Q: The target is an archaeal acyl-CoA-binding protein.

Target sequence: MNLSKRFERSSRRVWRLKEKPDDSTLLDLYALYKQATEGDAKSPHPIPDGMVGMAKWRAWRRLRGTSVEEAMVRYCELVDSLMNRSGSPASPS

Starting minibinder: MSELEKLKERKEFFVSIMGDMMVPRIAEYLKNGNSEEAKKLFKEYMKHMKGQLKSFDEEFEKLIKKLEQ

Here is the predicted structure of the unmutated complex.
Amino acid sequence: MNLSKRFERSSRRVWRLKEKPDDSTLLDLYALYKQATEGDAKSPHPIPDGMVGMAKWRAWRRLRGTSVEEAMVRYCELVDSLMNRSGSPASPS
Amino acid sequence: MSELEKLKERKEFFVSIMGDMMVPRIAEYLKNGNSEEAKKLFKEYMKHMKGQLKSFDEEFEKLIKKLEQ
């Protein structure tokens, strides 16, 4: 399966997470997704829509220079990591 | 009140992030004429968000009980 197809599948799999990721993981997902789909964050700084918008912008900006391919790989790996966690009370390990 | 405000901000943050990743995907399917795939993706999104928002409501309830002690 090529990287583009893997990325597409991973972006759908994130809807199947049973547990909410913590805030830093959500920022990582967002930033990698934006880097993979839009490339480097624009400079100068856009006007963010509040604290959440600023956090999202800063997380994306930290990935400047990361290739689309690398961002896709890292996104897929992060989603795989989250999907492999067995945090539910009934899950075997 | 800082714990309640943090949970509220976490909920807002979660909704913002998930929407920014999902809505453009739905729009892309519609643009490409893939309306059946767009409908499937929207249903998956709505199901997921409903479960996650219920989980946030449960966290709010637990926190309120803790603060009432």

A: All structures and binding outcomes here come from computation, not experiment.

Q: The first trial is F14Y, in the binder's first helix, where F14 touches target L26. Does it make a better or a worse predicted binder?

A: A better one, so it becomes the working design. Y14 keeps L26 and also reaches target K20, while binder M21 and L41 gain contact with target W15 and R12. Tyrosine probably suits a spot between a greasy leucine and a charged lysine.

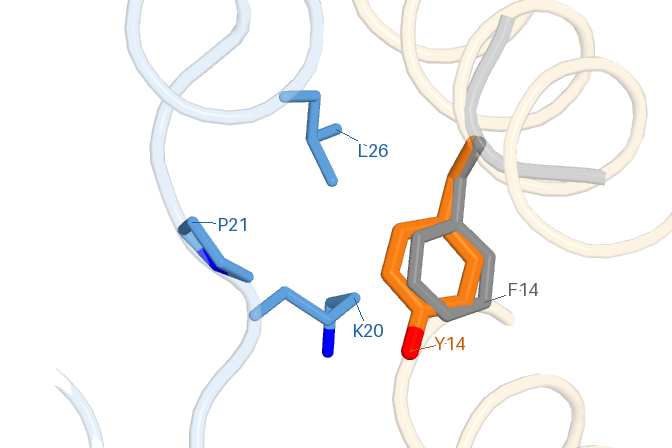
F14Y beside target K20, P21 and L26, with the old side chain gray, the new one orange and target residues blue. Each close-up shows one of several predicted models, with close polar atoms joined by dashes; the text goes by what most predictions agree on, which may be fewer bonds.

Q: In the second helix, binder F56 rests against target K20. Does F56Y leave binding intact?

A: No, it is predicted to impair binding. Y56 still meets K20, but binder M21, H48 and Q52 lose contacts with target W15, L17 and K18. The added hydroxyl may shift how the binder sits.

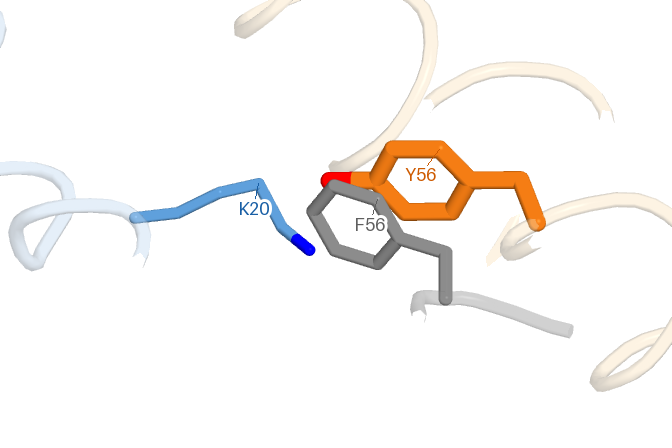
F56Y with target K20.

Q: Is a colleague right that F56W, at that same K20 contact, binds more poorly than the working design?

A: Yes, by prediction. W56 keeps the contact, but binder Y29 loses its hydrogen bond to target R12, and binder R25 comes close to that like-charged arginine. The larger ring may be hard to accommodate.

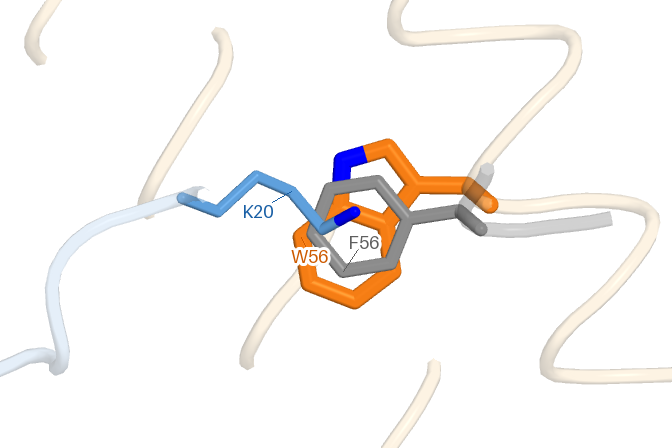
F56W with target K20.

Q: Does F56K, replacing the ring against target K20 with a lysine, tighten or loosen the modelled complex?

A: It loosens it greatly, leaving no reliable binding arrangement. Putting one positive charge beside another while removing a hydrophobic ring is a plausible cause.

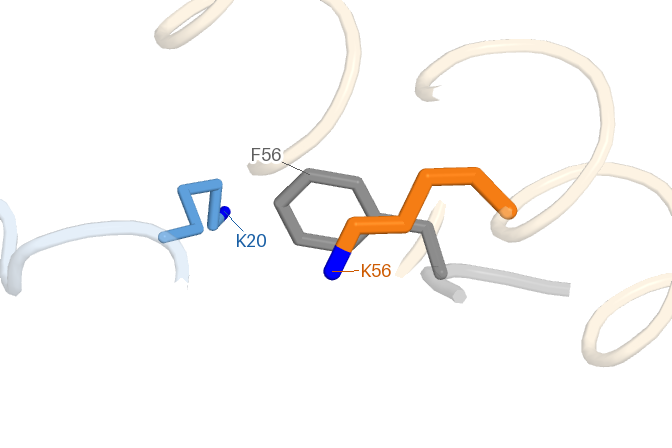
F56K with target K20.

Q: Binder M21 touches target W15 and Y33, with a backbone hydrogen bond to Y33. Is M21N good or bad for binding?

A: Very bad in the prediction, which cannot place the binder with confidence. Short, polar asparagine probably cannot fill the space between aromatic rings as methionine does.

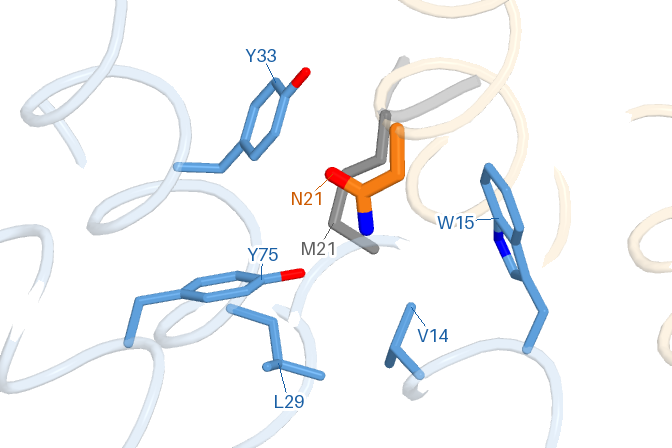
M21N among target V14, W15, L29, Y33 and Y75.

Q: Back at binder F56, which leans on target K20, is F56M likely to gain or lose affinity?

A: It is predicted to lose affinity. M56 still touches K20, but binder S55 loses its hydrogen bond to that lysine, and the M21 and L41 contacts gained with F14Y disappear. Hydrophobic character alone seems insufficient here.

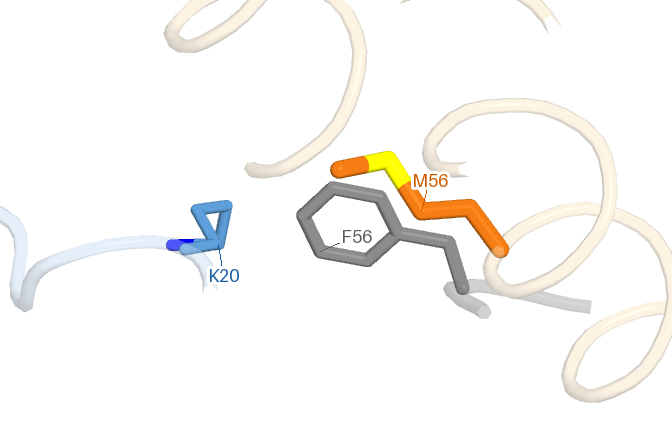
F56M with target K20.

Q: Binder H48 touches target W15 and L17 and hydrogen bonds to the W15 backbone. Does H48N make the binder better or worse?

A: Neither; predicted binding is comparable, and the working design keeps H48. N48 gives up L17 but preserves both interactions with W15, suggesting that a smaller hydrogen-bonding side chain can do this job.

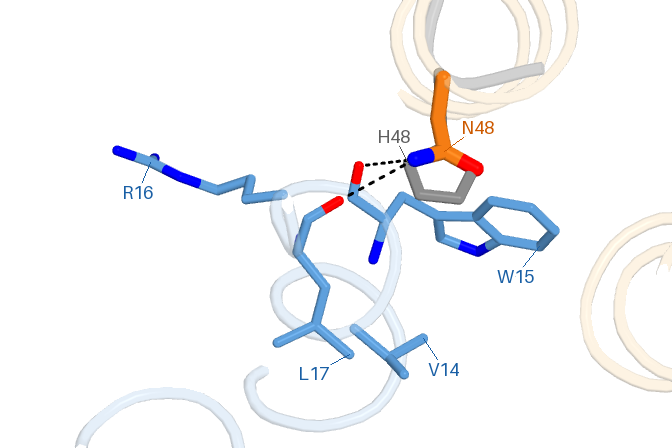
H48N beside target V14, W15, R16 and L17.

Q: Binder F13 lies against target D23, L26, L27 and V52. Does binding survive F13L?

A: Yes, and the predicted improvement is large, so the working design is now F14Y+F13L. L13 retains D23, L27 and V52 but loses L26. The contacts alone don't explain the gain; perhaps leucine fits this mostly aliphatic patch more comfortably than a rigid ring.

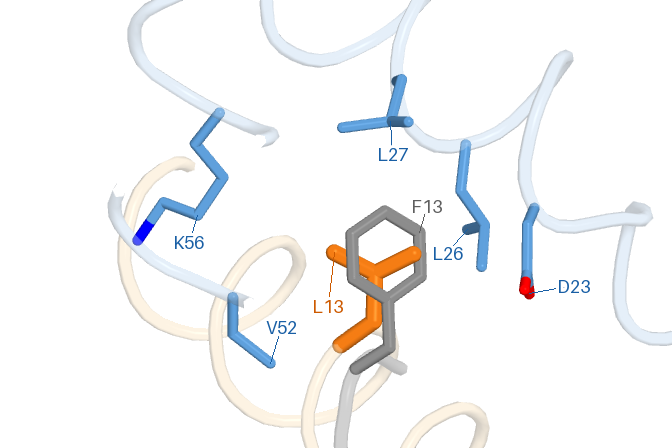
F13L among target D23, L26, L27, V52 and K56.

Q: Binder M18 touches target W15. Would M18W bind more poorly than the working design, as my colleague thinks?

A: The prediction agrees with your colleague. W18 adds target V14 and L26, but binder M21 loses target Y75, and binder Y29 loses its hydrogen bond to target R12. The extra bulk may gain local contact at the expense of the fit elsewhere.

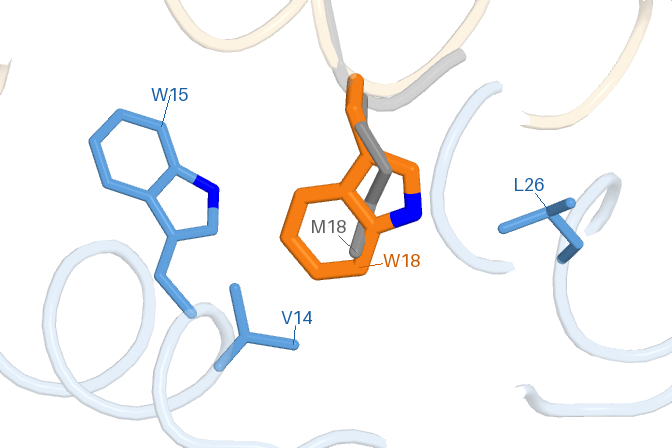
M18W beside target V14, W15 and L26.

Q: Binder R25 forms a salt bridge with target E8 and touches target S11 and Y33. Does R25L tighten or loosen the complex?

A: Neither; modelled binding is about the same, and R25 stays. L25 lies against target S11 and R12. The E8 bridge goes, as do those from binder E37 and E44 to R12, while binder L41 regains contact with R12. Nonpolar contact may offset the lost charge pairs.

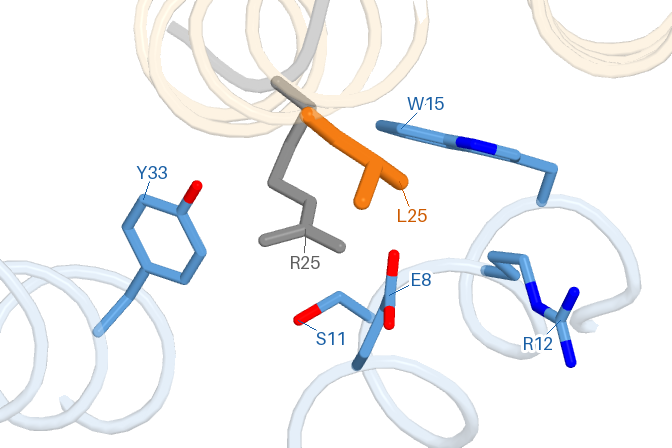
R25L among target E8, S11, R12, W15 and Y33.

Q: Binder Y29 rests on target E8 and hydrogen bonds to it and to target R12. Is Y29F good or bad for binding?

A: Bad, according to the prediction. F29 only grazes those two residues. Removing the hydroxyl removes both hydrogen bonds, and a bare ring is probably a poor partner for these charged side chains.

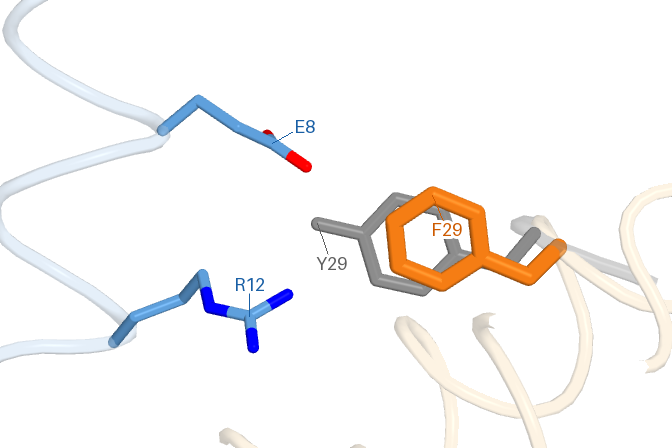
Y29F with target E8 and R12.

Q: Binder Y45 sits against target W15. Should Y45F gain or lose affinity?

A: It is expected to lose affinity. F45 still touches W15, while binder H48 loses target L17 and binder R25 adds contact with target E8. These shifts don't clearly explain why the hydroxyl matters.

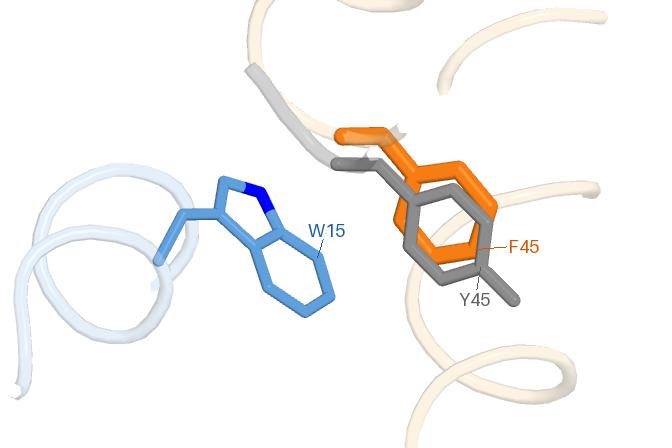
Y45F with target W15.

Q: Binder R10 makes a salt bridge with target D23. Is the binder better or worse with R10N?

A: Worse, as computed. N10 hydrogen bonds to target K20 and D23, but binder S55 loses its bond to K20, and binder E44 its salt bridge to target R12. A short, neutral amide may be a weaker partner for the aspartate than arginine.

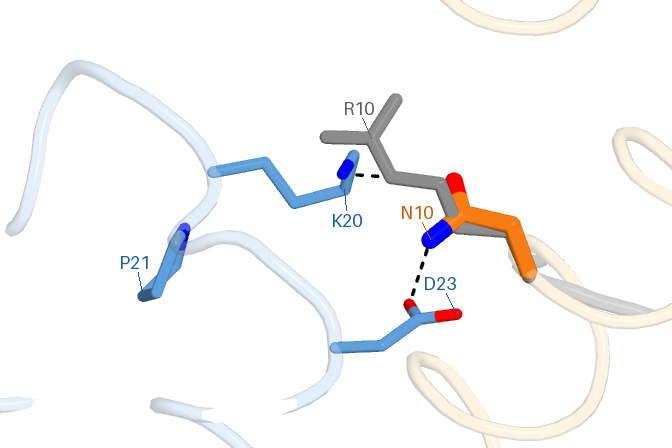
R10N beside target K20, P21 and D23.

Q: F56Y comes up again, now with L13 in the binder and F56 still against target K20. Does it leave binding intact?

A: No, predicted binding is again impaired. Y56 keeps K20, and binder M21 even gains target L29. The contacts offer no explanation this time, but tyrosine has now fallen short in both backgrounds.

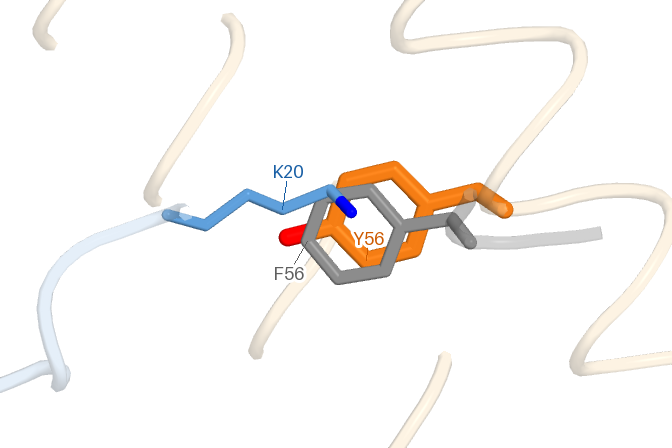
F56Y with target K20.

Q: Binder Q52 touches target K20 and hydrogen bonds to the backbone of target K18. Is it true that Q52E binds more poorly than the working design?

A: Yes, in the model. E52 gains a salt bridge with K20 but loses the backbone bond, and binder Y29 and H48 lose interactions with target R12 and L17. Glutamate cannot donate a hydrogen bond as glutamine can, which may matter more on this loop than pairing charges.

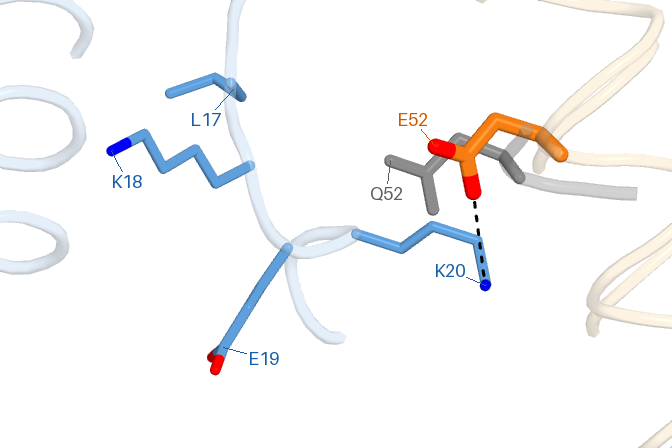
Q52E beside target L17, K18, E19 and K20.

Q: Binder I17 nestles among target L26, L27, Y30 and K56. Does I17Q tighten or loosen the modelled complex?

A: It loosens it severely, and no dependable bound structure emerges. Isoleucine probably anchors the first helix in this largely hydrophobic patch, where a polar amide would be costly to bury.

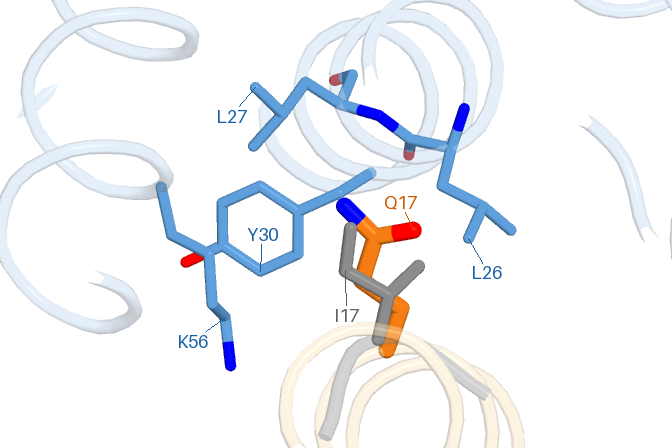
I17Q among target L26, L27, Y30 and K56.

Q: Is F56I, another change to the binder ring that meets target K20, good or bad for binding?

A: Very bad, as predicted. I56 still touches K20, but binder Q52 no longer does, and binder R10 and R25 come near the like charges of target K20 and R12. With every replacement faring worse, the site seems to need phenylalanine's particular size and flat, nonpolar shape.

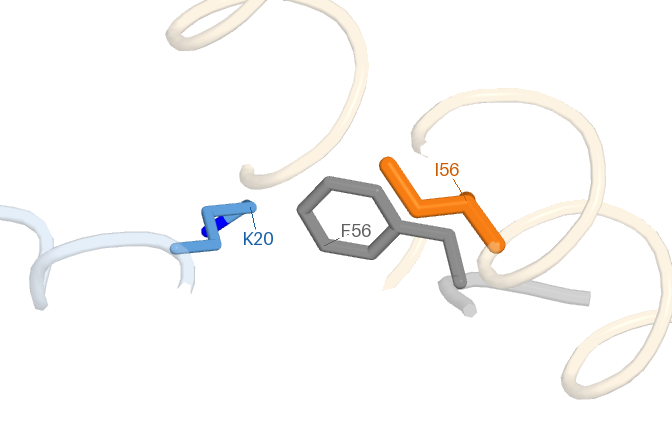
F56I with target K20.

Q: Binder P24, in the first helix, only brushes target Y33. Is P24H likely to gain or lose affinity?

A: It is predicted to gain affinity, and it joins the working design. H24 hydrogen bonds to Y33 and lies against both it and target T37. Binder M21 loses its backbone bond to Y33, and binder R25 trades its salt bridge to target E8 for a hydrogen bond to target S11. Histidine probably uses surface that proline could hardly reach, and removing proline may also ease the helix.

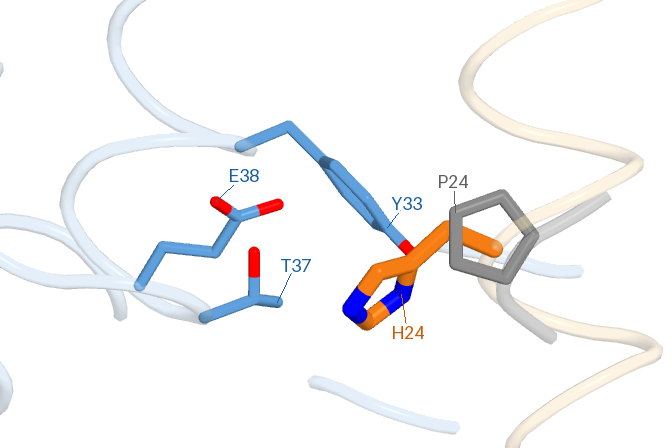
P24H beside target Y33, T37 and E38.

Q: With binder R25 now hydrogen bonded to target S11, does R25M make a better or a worse binder?

A: Neither; predicted binding stays comparable, so the edit is not kept. M25 touches target S11, W15 and Y33. As with leucine, nonpolar contact seems to make up for arginine's polar interactions.

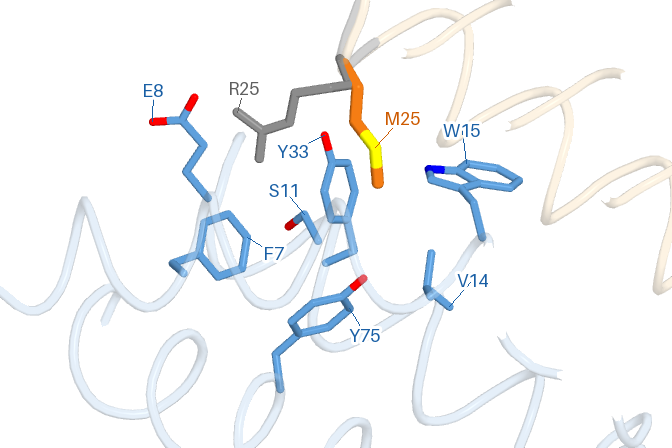
R25M among target F7, E8, S11, V14, W15, Y33 and Y75.

Q: Which design is best overall?

A: F14Y+F13L+P24H, which has a confidently modelled interface and is predicted to bind far better than the start.

Final sequence: MSELEKLKERKELYVSIMGDMMVHRIAEYLKNGNSEEAKKLFKEYMKHMKGQLKSFDEEFEKLIKKLEQ

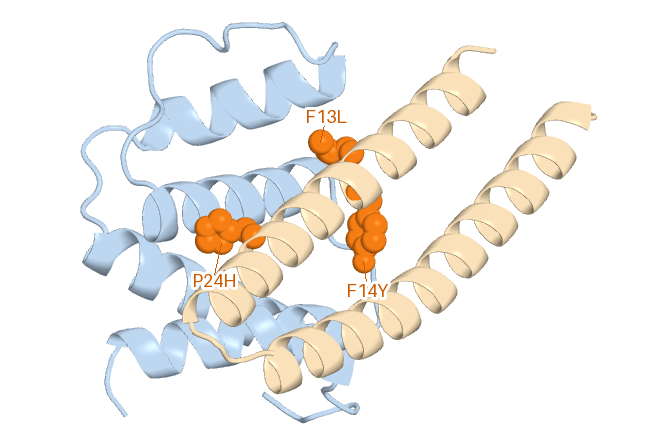
The final complex, with the target pale blue, the binder pale orange and side chains that differ from the start as orange spheres.

Q: What does this target want from a binder?

A: The predictions favor a hydrophobic face on the first helix. Binder I17 covers target L26, L27 and Y30, and binder M21 meets target L29 and Y33; both positions react very badly to a polar amide. Nearby, leucine is preferred to phenylalanine at binder position 13, and methionine to tryptophan at 18.

Around that core, they favor rings with polar groups: binder Y14 by target K20 and L26, H24 by target Y33 and T37, Y29 by target E8 and R12, and Y45 against target W15. Binder R10 suits target D23. Along the target's L17 to K20 loop, the second helix does best with a hydrogen bond donor such as glutamine at 52 and with phenylalanine at 56. Binder position 48 also accepts asparagine, and 25 accepts leucine or methionine.

The changes to avoid are polar side chains in the core, loss of the hydroxyl at binder 29 or 45, and replacement of binder F56, especially by lysine or isoleucine. Extra contacts or a new salt bridge do not guarantee better predicted binding, as M18W and Q52E show.